The target was a bacterial DNA-binding protein.

Target sequence: MSEAMFTLCGQVANVYVQPGGVSKKTGEEYDPRDKVQILGHLPMPDGGKRLELITLSVEDARPFVAAQGKKIRVPVGCFASGRSVAYFIPRGAAPALVTGS

Starting binder sequence: SLIVYLDGLRLRIKRIVLDGEPLILVFIRSKKYLSLKRARRAAKRALRQQGVDLTGKRMTPQRGGHDPKGVTVAVAMSN

Predicted structure:
């Protein structure tokens, strides 16, 4: 198996459930989703760095709960979303602990 | 982590180390829309109640994904 072209590296800062409900916009029901928040530093063009919090849905939260507080790498895909880039953790992907985590 | 209730909000305070730097994260969720400004103000008050010296510290509120009701405030504890 080849390595993913993109991996997200950061510390698992939080794992939570976004509750389900009914969309006020469309009236459609939506399911609860497990979410992971990954915190890291993004390099900036001026050589500085910026704290960045990335929140992603996960199919199985358990490995991320186990990795909470630790630095991980996880495969991600991406696509354009308006003027920004949206990332996602593909089905079946699991976090890998980074150096002494 | 420590849970604080303040200004009608539930705040969860967590001390972490990221790339060797100590940080405090404050995870805040509301029942309705939560502005970044309100979240930062509540986090500041909560941390001061816990005895945290915020002099010269930058507090960075960030919204996680497209969640209008949740904000995380990050505070780097090194200057």
């Amino acid at each position: 198996m080849s390595e993913a072209m993109f991996t997200l590296c950061g510390q698992v800062a939080n794992v939570y459930v976004q509750p389900g409900g009914v969309s006020k916009k469309t009236g459609e029901e939506y399911d609860p989703r497990d979410k992971v928040q990954i915190l890291g530093h993004l390099p900036m063009p001026d050589g500085g760095k910026r704290l960045e919090l990335i929140t992603l849905s996960v199919e199985d939260a358990r490995p991320f709960v186990a990795a909470q507080g630790k630095k991980i790498r996880v495969p991600v895909g991406c696509f354009a979303s308006g003027r920004s880039v949206a990332y996602f953790i593909p089905r079946g992907a699991a976090p890998a602990l980074v150096t002494g985590s | 982590s420590l849970i604080v209730y303040l200004d009608g909000l539930r705040l969860r305070i967590k001390r972490i180390v990221l790339d060797g730097e100590p940080l405090i994260l404050v995870f805040i969720r509301s029942k309705k829309y939560l502005s970044l400004k309100r979240a930062r103000r509540a986090a500041k008050r909560a941390l001061r109640q816990q005895g945290v010296d915020l002099t010269g510290k930058r507090m960075t509120p960030q919204r996680g994904g497209h969640d209008p009701k949740g904000v995380t405030v990050a505070v780097a504890m090194s200057n």

All structures and outcomes here were computed, not measured, and each ranking reflects how a structure prediction model judged that variant's interface.

The first candidate changed T to Q at position 72, in the binder's fifth strand, where threonine rested against target L53. It ranked lower than the starting design, which remained the template for further substitutions. The model could not place the variant reliably; perhaps a long polar side chain fitted poorly where compact threonine had sat.

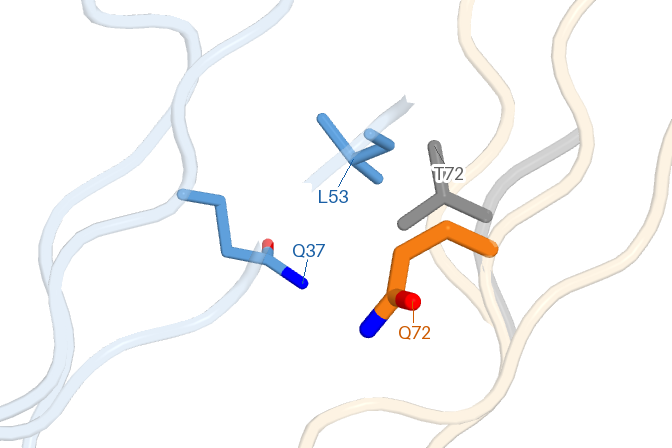
T to Q at position 72, with the old side chain gray, the new one orange, and target Q37 and L53 blue. In every panel, a dashed line is a polar contact in that particular model; only those that persist from model to model count as bonds in the text.

Binder L18, in the second strand, lay against target L39, G40 and H41. Changing L to F at position 18 left the ranking about level and was not kept. The ring held those contacts and also reached target Q11 and L51, but nearby packing shifted and binder L25 lost target L39, so gains and losses may have cancelled.

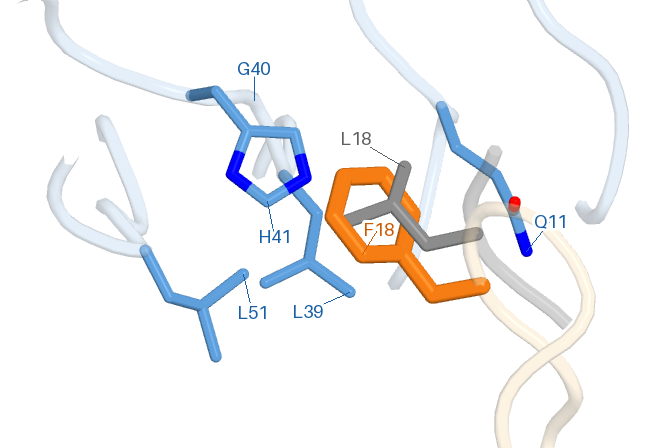
L to F at position 18, with target Q11, L39, G40, H41 and L51.

On the same strand, K to H at position 14 replaced a lysine that only grazed target A13 and Q68. This candidate ranked about the same, and the template stood. Histidine made no lasting contact, and there had probably been little to lose.

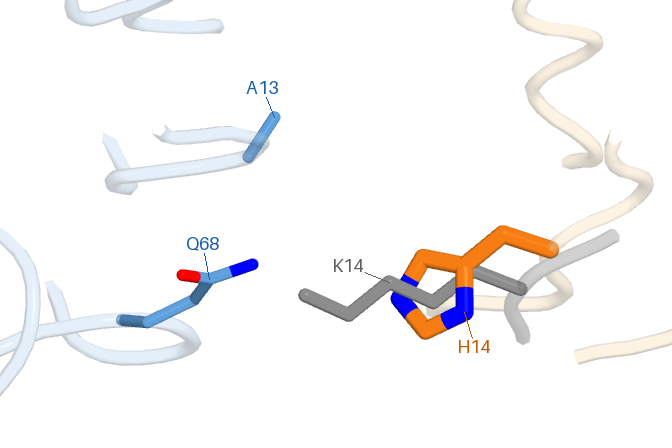
K to H at position 14, near target A13 and Q68.

In the third strand, L to V at position 23 shortened a side chain that leaned on target L51. The candidate ranked higher and became the template. Valine touched both L39 and L51 of the target. Elsewhere, binder T60 gained a hydrogen bond to the target L51 backbone and binder R58 met target R50 despite their like charges, while binder R12 lost its bond to target N14. A small, branched residue well suited to strands may have let the surfaces settle together more comfortably.

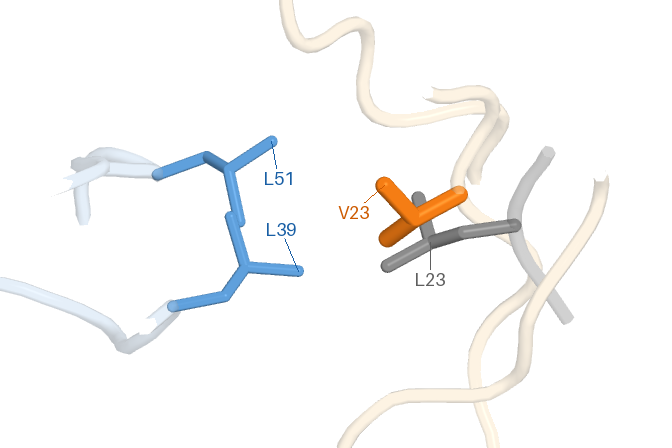
L to V at position 23, with target L39 and L51.

Binder L25, farther along that strand, contacted target L39. With L to R at position 25, the candidate ranked far lower than the template. No dependable binding arrangement emerged, plausibly because a charged group is costly to bury against a leucine.

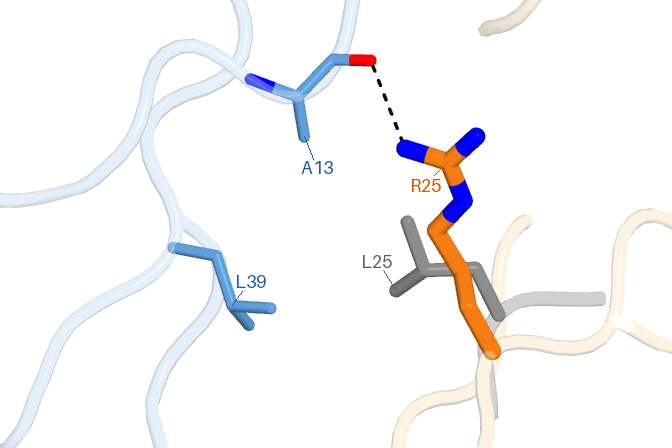
L to R at position 25, with target A13 and L39.

The substitution of E to R at position 21 reversed the charge of a third-strand residue that formed a salt bridge with target K49. It ranked lower. Arginine found no steady partner, and the hydrogen bonds from binder V17 to target Q11 and binder T60 to target L51 disappeared, as did the contact of binder P68 with target Q18. Losing the charge pair may have loosened the wider interface.

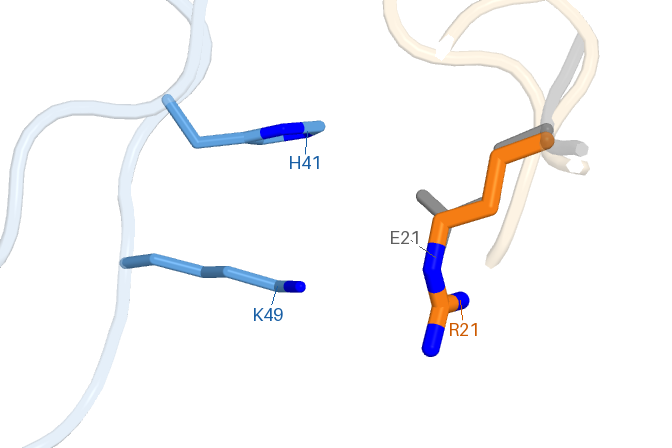
E to R at position 21, near target H41 and K49.

Another candidate exchanged the same salt-bridging glutamate for an uncharged residue, E to V at position 21. It too ranked lower, and valine made no persistent contact. Since both neutral and positive replacements cost rank, the missing attraction to target K49 was a likelier cause than repulsion alone.

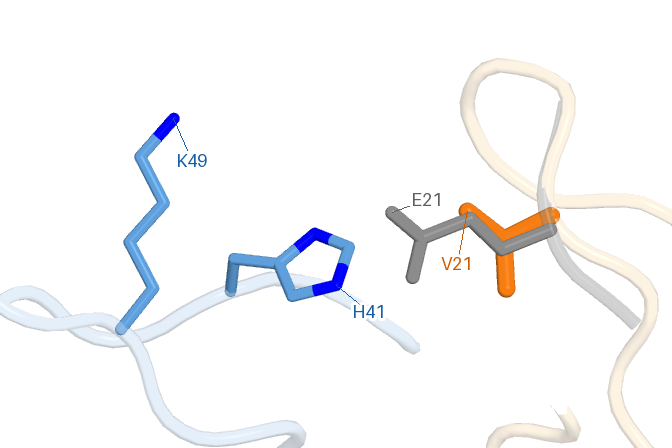
E to V at position 21, near target H41 and K49.

In the adjoining loop, binder D19 hydrogen-bonded to target H41 and formed a salt bridge with target K71. The ranking was essentially unchanged by D to Q at position 19, so the template kept aspartate. Glutamine preserved the hydrogen bond without the salt bridge, suggesting that this charge pair was dispensable.

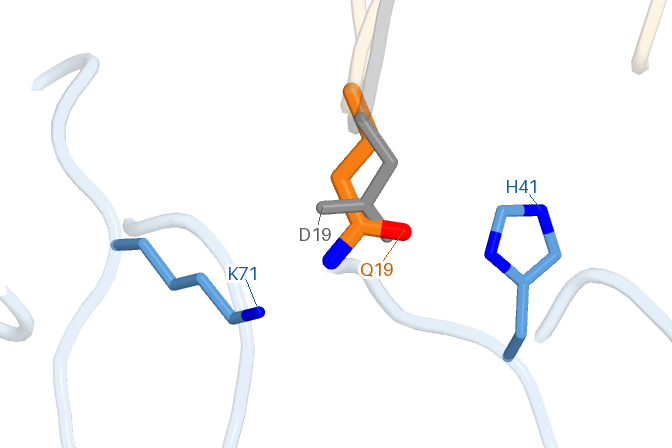
D to Q at position 19, with target H41 and K71.

Binder G65, in another loop, used its backbone to hydrogen-bond with target N14 and Y16. The candidate with G to I at position 65 ranked lower. Those bonds were gone, and isoleucine merely brushed target Q18 and K35. New hydrogen bonds formed elsewhere to target A13, N14 and Q18, while binder T60 and P68 lost their contacts. The loop probably relied on a conformation that is easy for glycine and difficult for a branched residue.

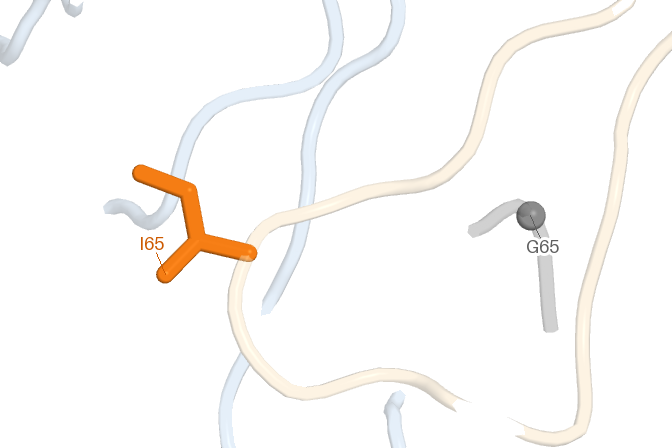
G to I at position 65, with the old binder laid onto the new pose and no target residue near enough to draw.

Next, L to Y at position 25 put an aromatic ring in place of the leucine touching target L39. This candidate ranked far lower and could not be docked with confidence. Tyrosine and arginine are both larger and more polar than leucine, so the site seemed to need a modest, purely hydrophobic side chain.

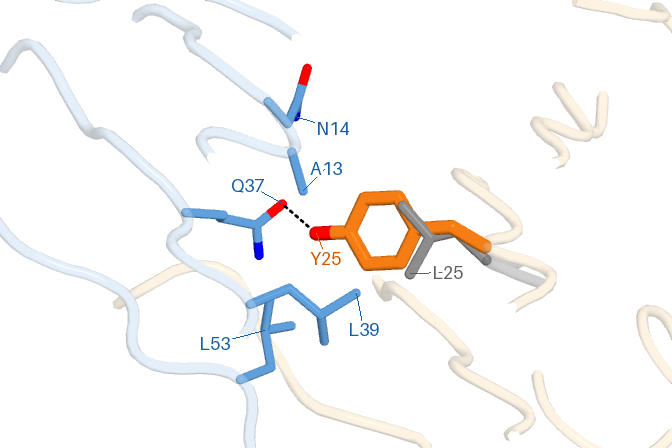
L to Y at position 25, among target A13, N14, Q37, L39 and L53.

With D to H at position 19, the loop gave up the aspartate that engaged target H41 and K71. The result ranked far lower, and its position on the target was uncertain. Glutamine had been tolerated, so loss of charge was an unlikely explanation by itself; the rigid ring may have fitted badly beside target H41.

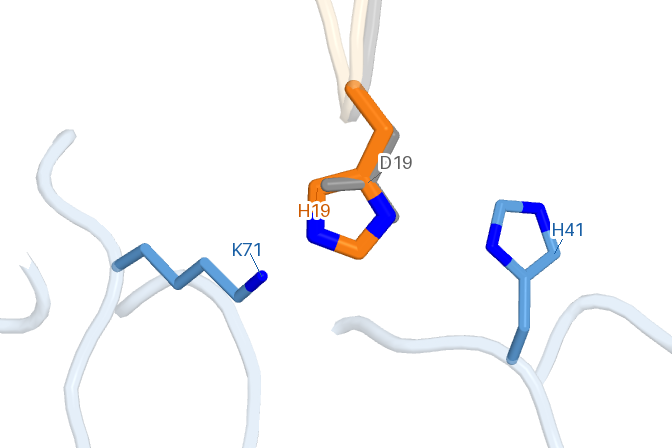
D to H at position 19, with target H41 and K71.

In the template, binder L18 nestled against target Q11, L39, G40 and H41. Substituting L to R at position 18 sent the ranking far lower and left no trustworthy model of the complex. As at position 25, the likely trouble was a charge placed where nonpolar packing was needed.

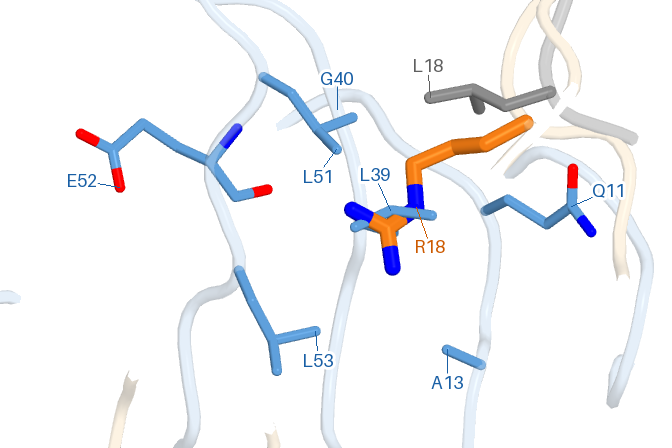
L to R at position 18, with the variant laid onto the earlier design's pose near target Q11, L39, G40 and L51.

The substitution of G to N at position 64 added a side chain to a loop residue that only skimmed target Y16 and Q37. The candidate ranked far higher and became the template, carrying V23 with it. Asparagine hydrogen-bonded to target Q37, which binder F27 now touched as well. Binder R12 regained its bond to target N14, and binder K14 bonded to the target A13 backbone. Binder T60 lost its bond to target L51, and binder R58 parted from the like-charged target R50. Amides both donate and accept hydrogen bonds, and pairing them here may have anchored the binder in a better orientation.

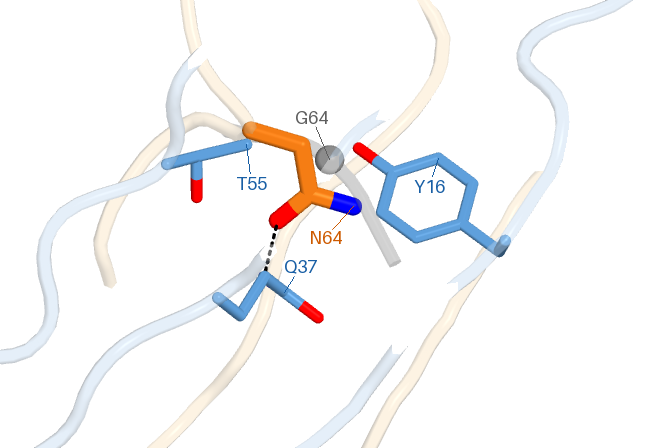
G to N at position 64, with target Y16, Q37 and T55.

Along the same loop, binder D67 sat against target Q18. A candidate with D to S at position 67 ranked far lower than the new template. Serine made no stable contact, and binder R29 came away from target P19. The aspartate may have helped organize this edge of the interface.

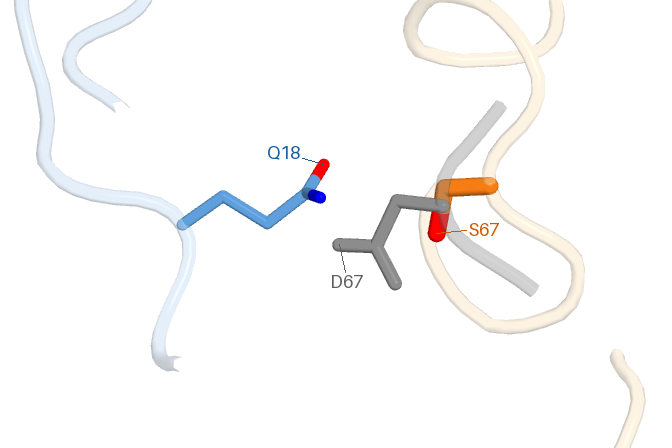
D to S at position 67, beside target Q18.

A larger replacement for the aspartate beside target Q18 was D to H at position 67. It also ranked far lower. Histidine still touched Q18, yet binder R29 again lost target P19. Contact with Q18 was thus apparently insufficient; aspartate's charge or shape may have held R29 in place.

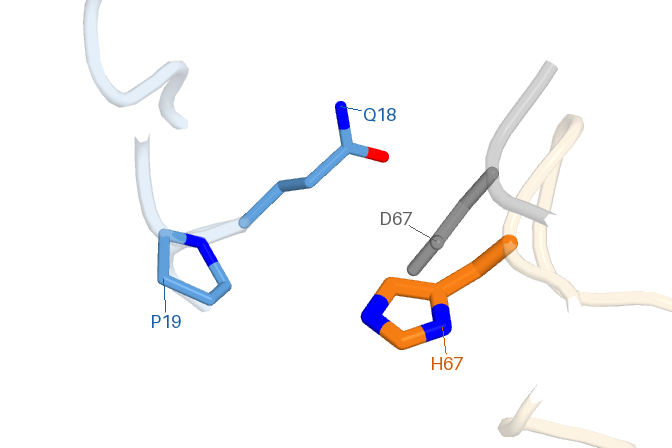
D to H at position 67, with target Q18 and P19.

L to F at position 18 was then tried on the template containing V23 and N64, where leucine met target L39, G40 and H41. This time it ranked lower. The ring again added target Q11 and L51, but binder V23 lost target L39, binder R12 and K14 lost their hydrogen bonds, and binder R58 returned toward target R50. Bulk that the starting design had tolerated seemed to disturb the improved fit.

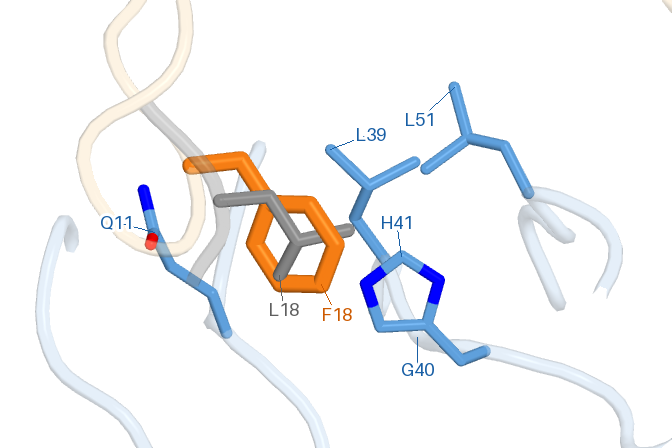
L to F at position 18, among target Q11, L39, G40, H41 and L51.

Binder R12, in the second strand, hydrogen-bonded to target N14. Changing R to Y at position 12 lowered the ranking. Tyrosine held no regular contact, presumably because its stiff ring could not present a donor where flexible arginine had.

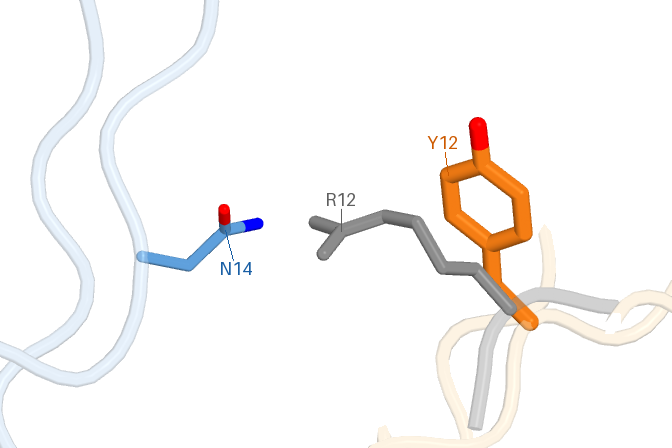
R to Y at position 12, beside target N14.

In the fifth strand, A to I at position 74 enlarged a residue that scarcely reached target L51. This candidate ranked higher and took over as the template. Isoleucine lay against both L51 and L53 of the target. The added hydrophobic burial probably outweighed the hydrogen bonds lost between binder V17 and target Q11 and between binder Q62 and target E52.

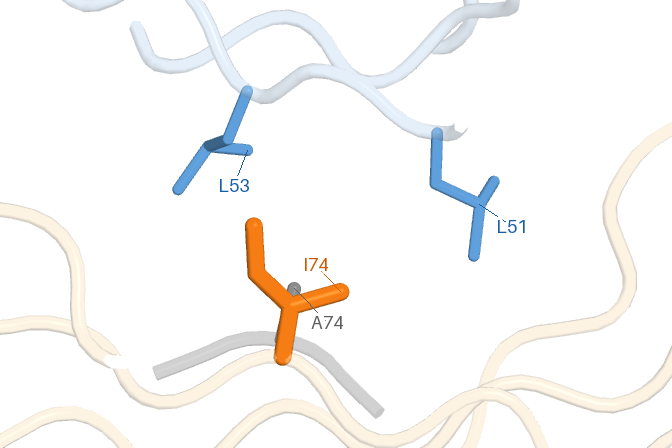
A to I at position 74, with target L51 and L53.

The substitution of A to K at position 42 fell in the binder's first helix, where alanine had no consistent contact with the target. It ranked about even with the template and was not carried forward. Lysine likewise found no partner, which probably explained the indifference, although the backbone bond from binder V17 to target Q11 reappeared.

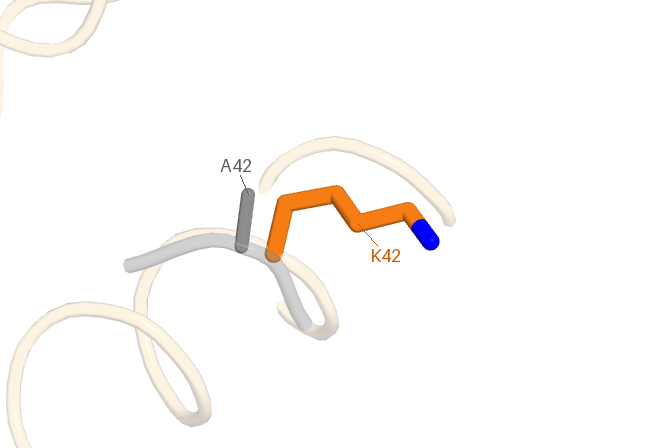
A to K at position 42, with no target residue close enough to show.

The best design overall combined L to V at position 23, G to N at position 64 and A to I at position 74. It ranked far higher than the start, and its interface was predicted with confidence.

Final binder sequence: SLIVYLDGLRLRIKRIVLDGEPVILVFIRSKKYLSLKRARRAAKRALRQQGVDLTGKRMTPQRNGHDPKGVTVIVAMSN

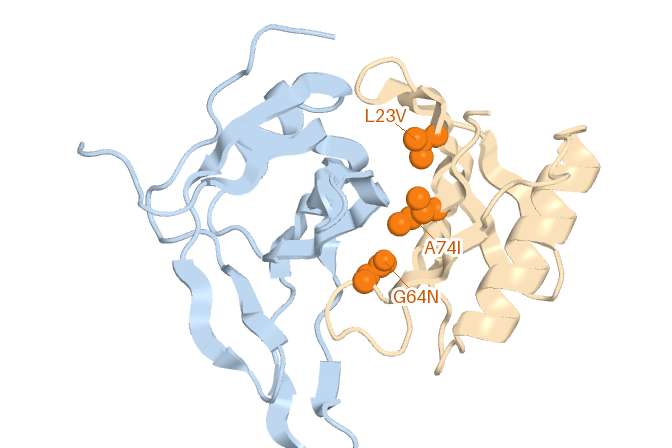
The final complex, with the target pale blue, the binder pale orange and the side chains that differ from the start as orange spheres.

The predictions favored a binder that covered target L39, L51 and L53 with closely fitted aliphatic side chains: leucine at binder positions 18 and 25, valine at 23 and isoleucine at 74, with a compact threonine at 72. Around that patch they favored specific polar partners, namely asparagine at 64 for target Q37, arginine at 12 for target N14, glutamate at 21 near target K49, and aspartate or glutamine at 19 for target H41. The loop facing target Q18 did best with glycine at 65 and aspartate at 67. The changes to avoid, by these predictions, were arginine at 18 or 25, aromatic bulk at 25 or at an already well-fitted 18, histidine at 19, glutamine at 72, a bulky residue at 65, and loss of the acidic side chains at 21 and 67.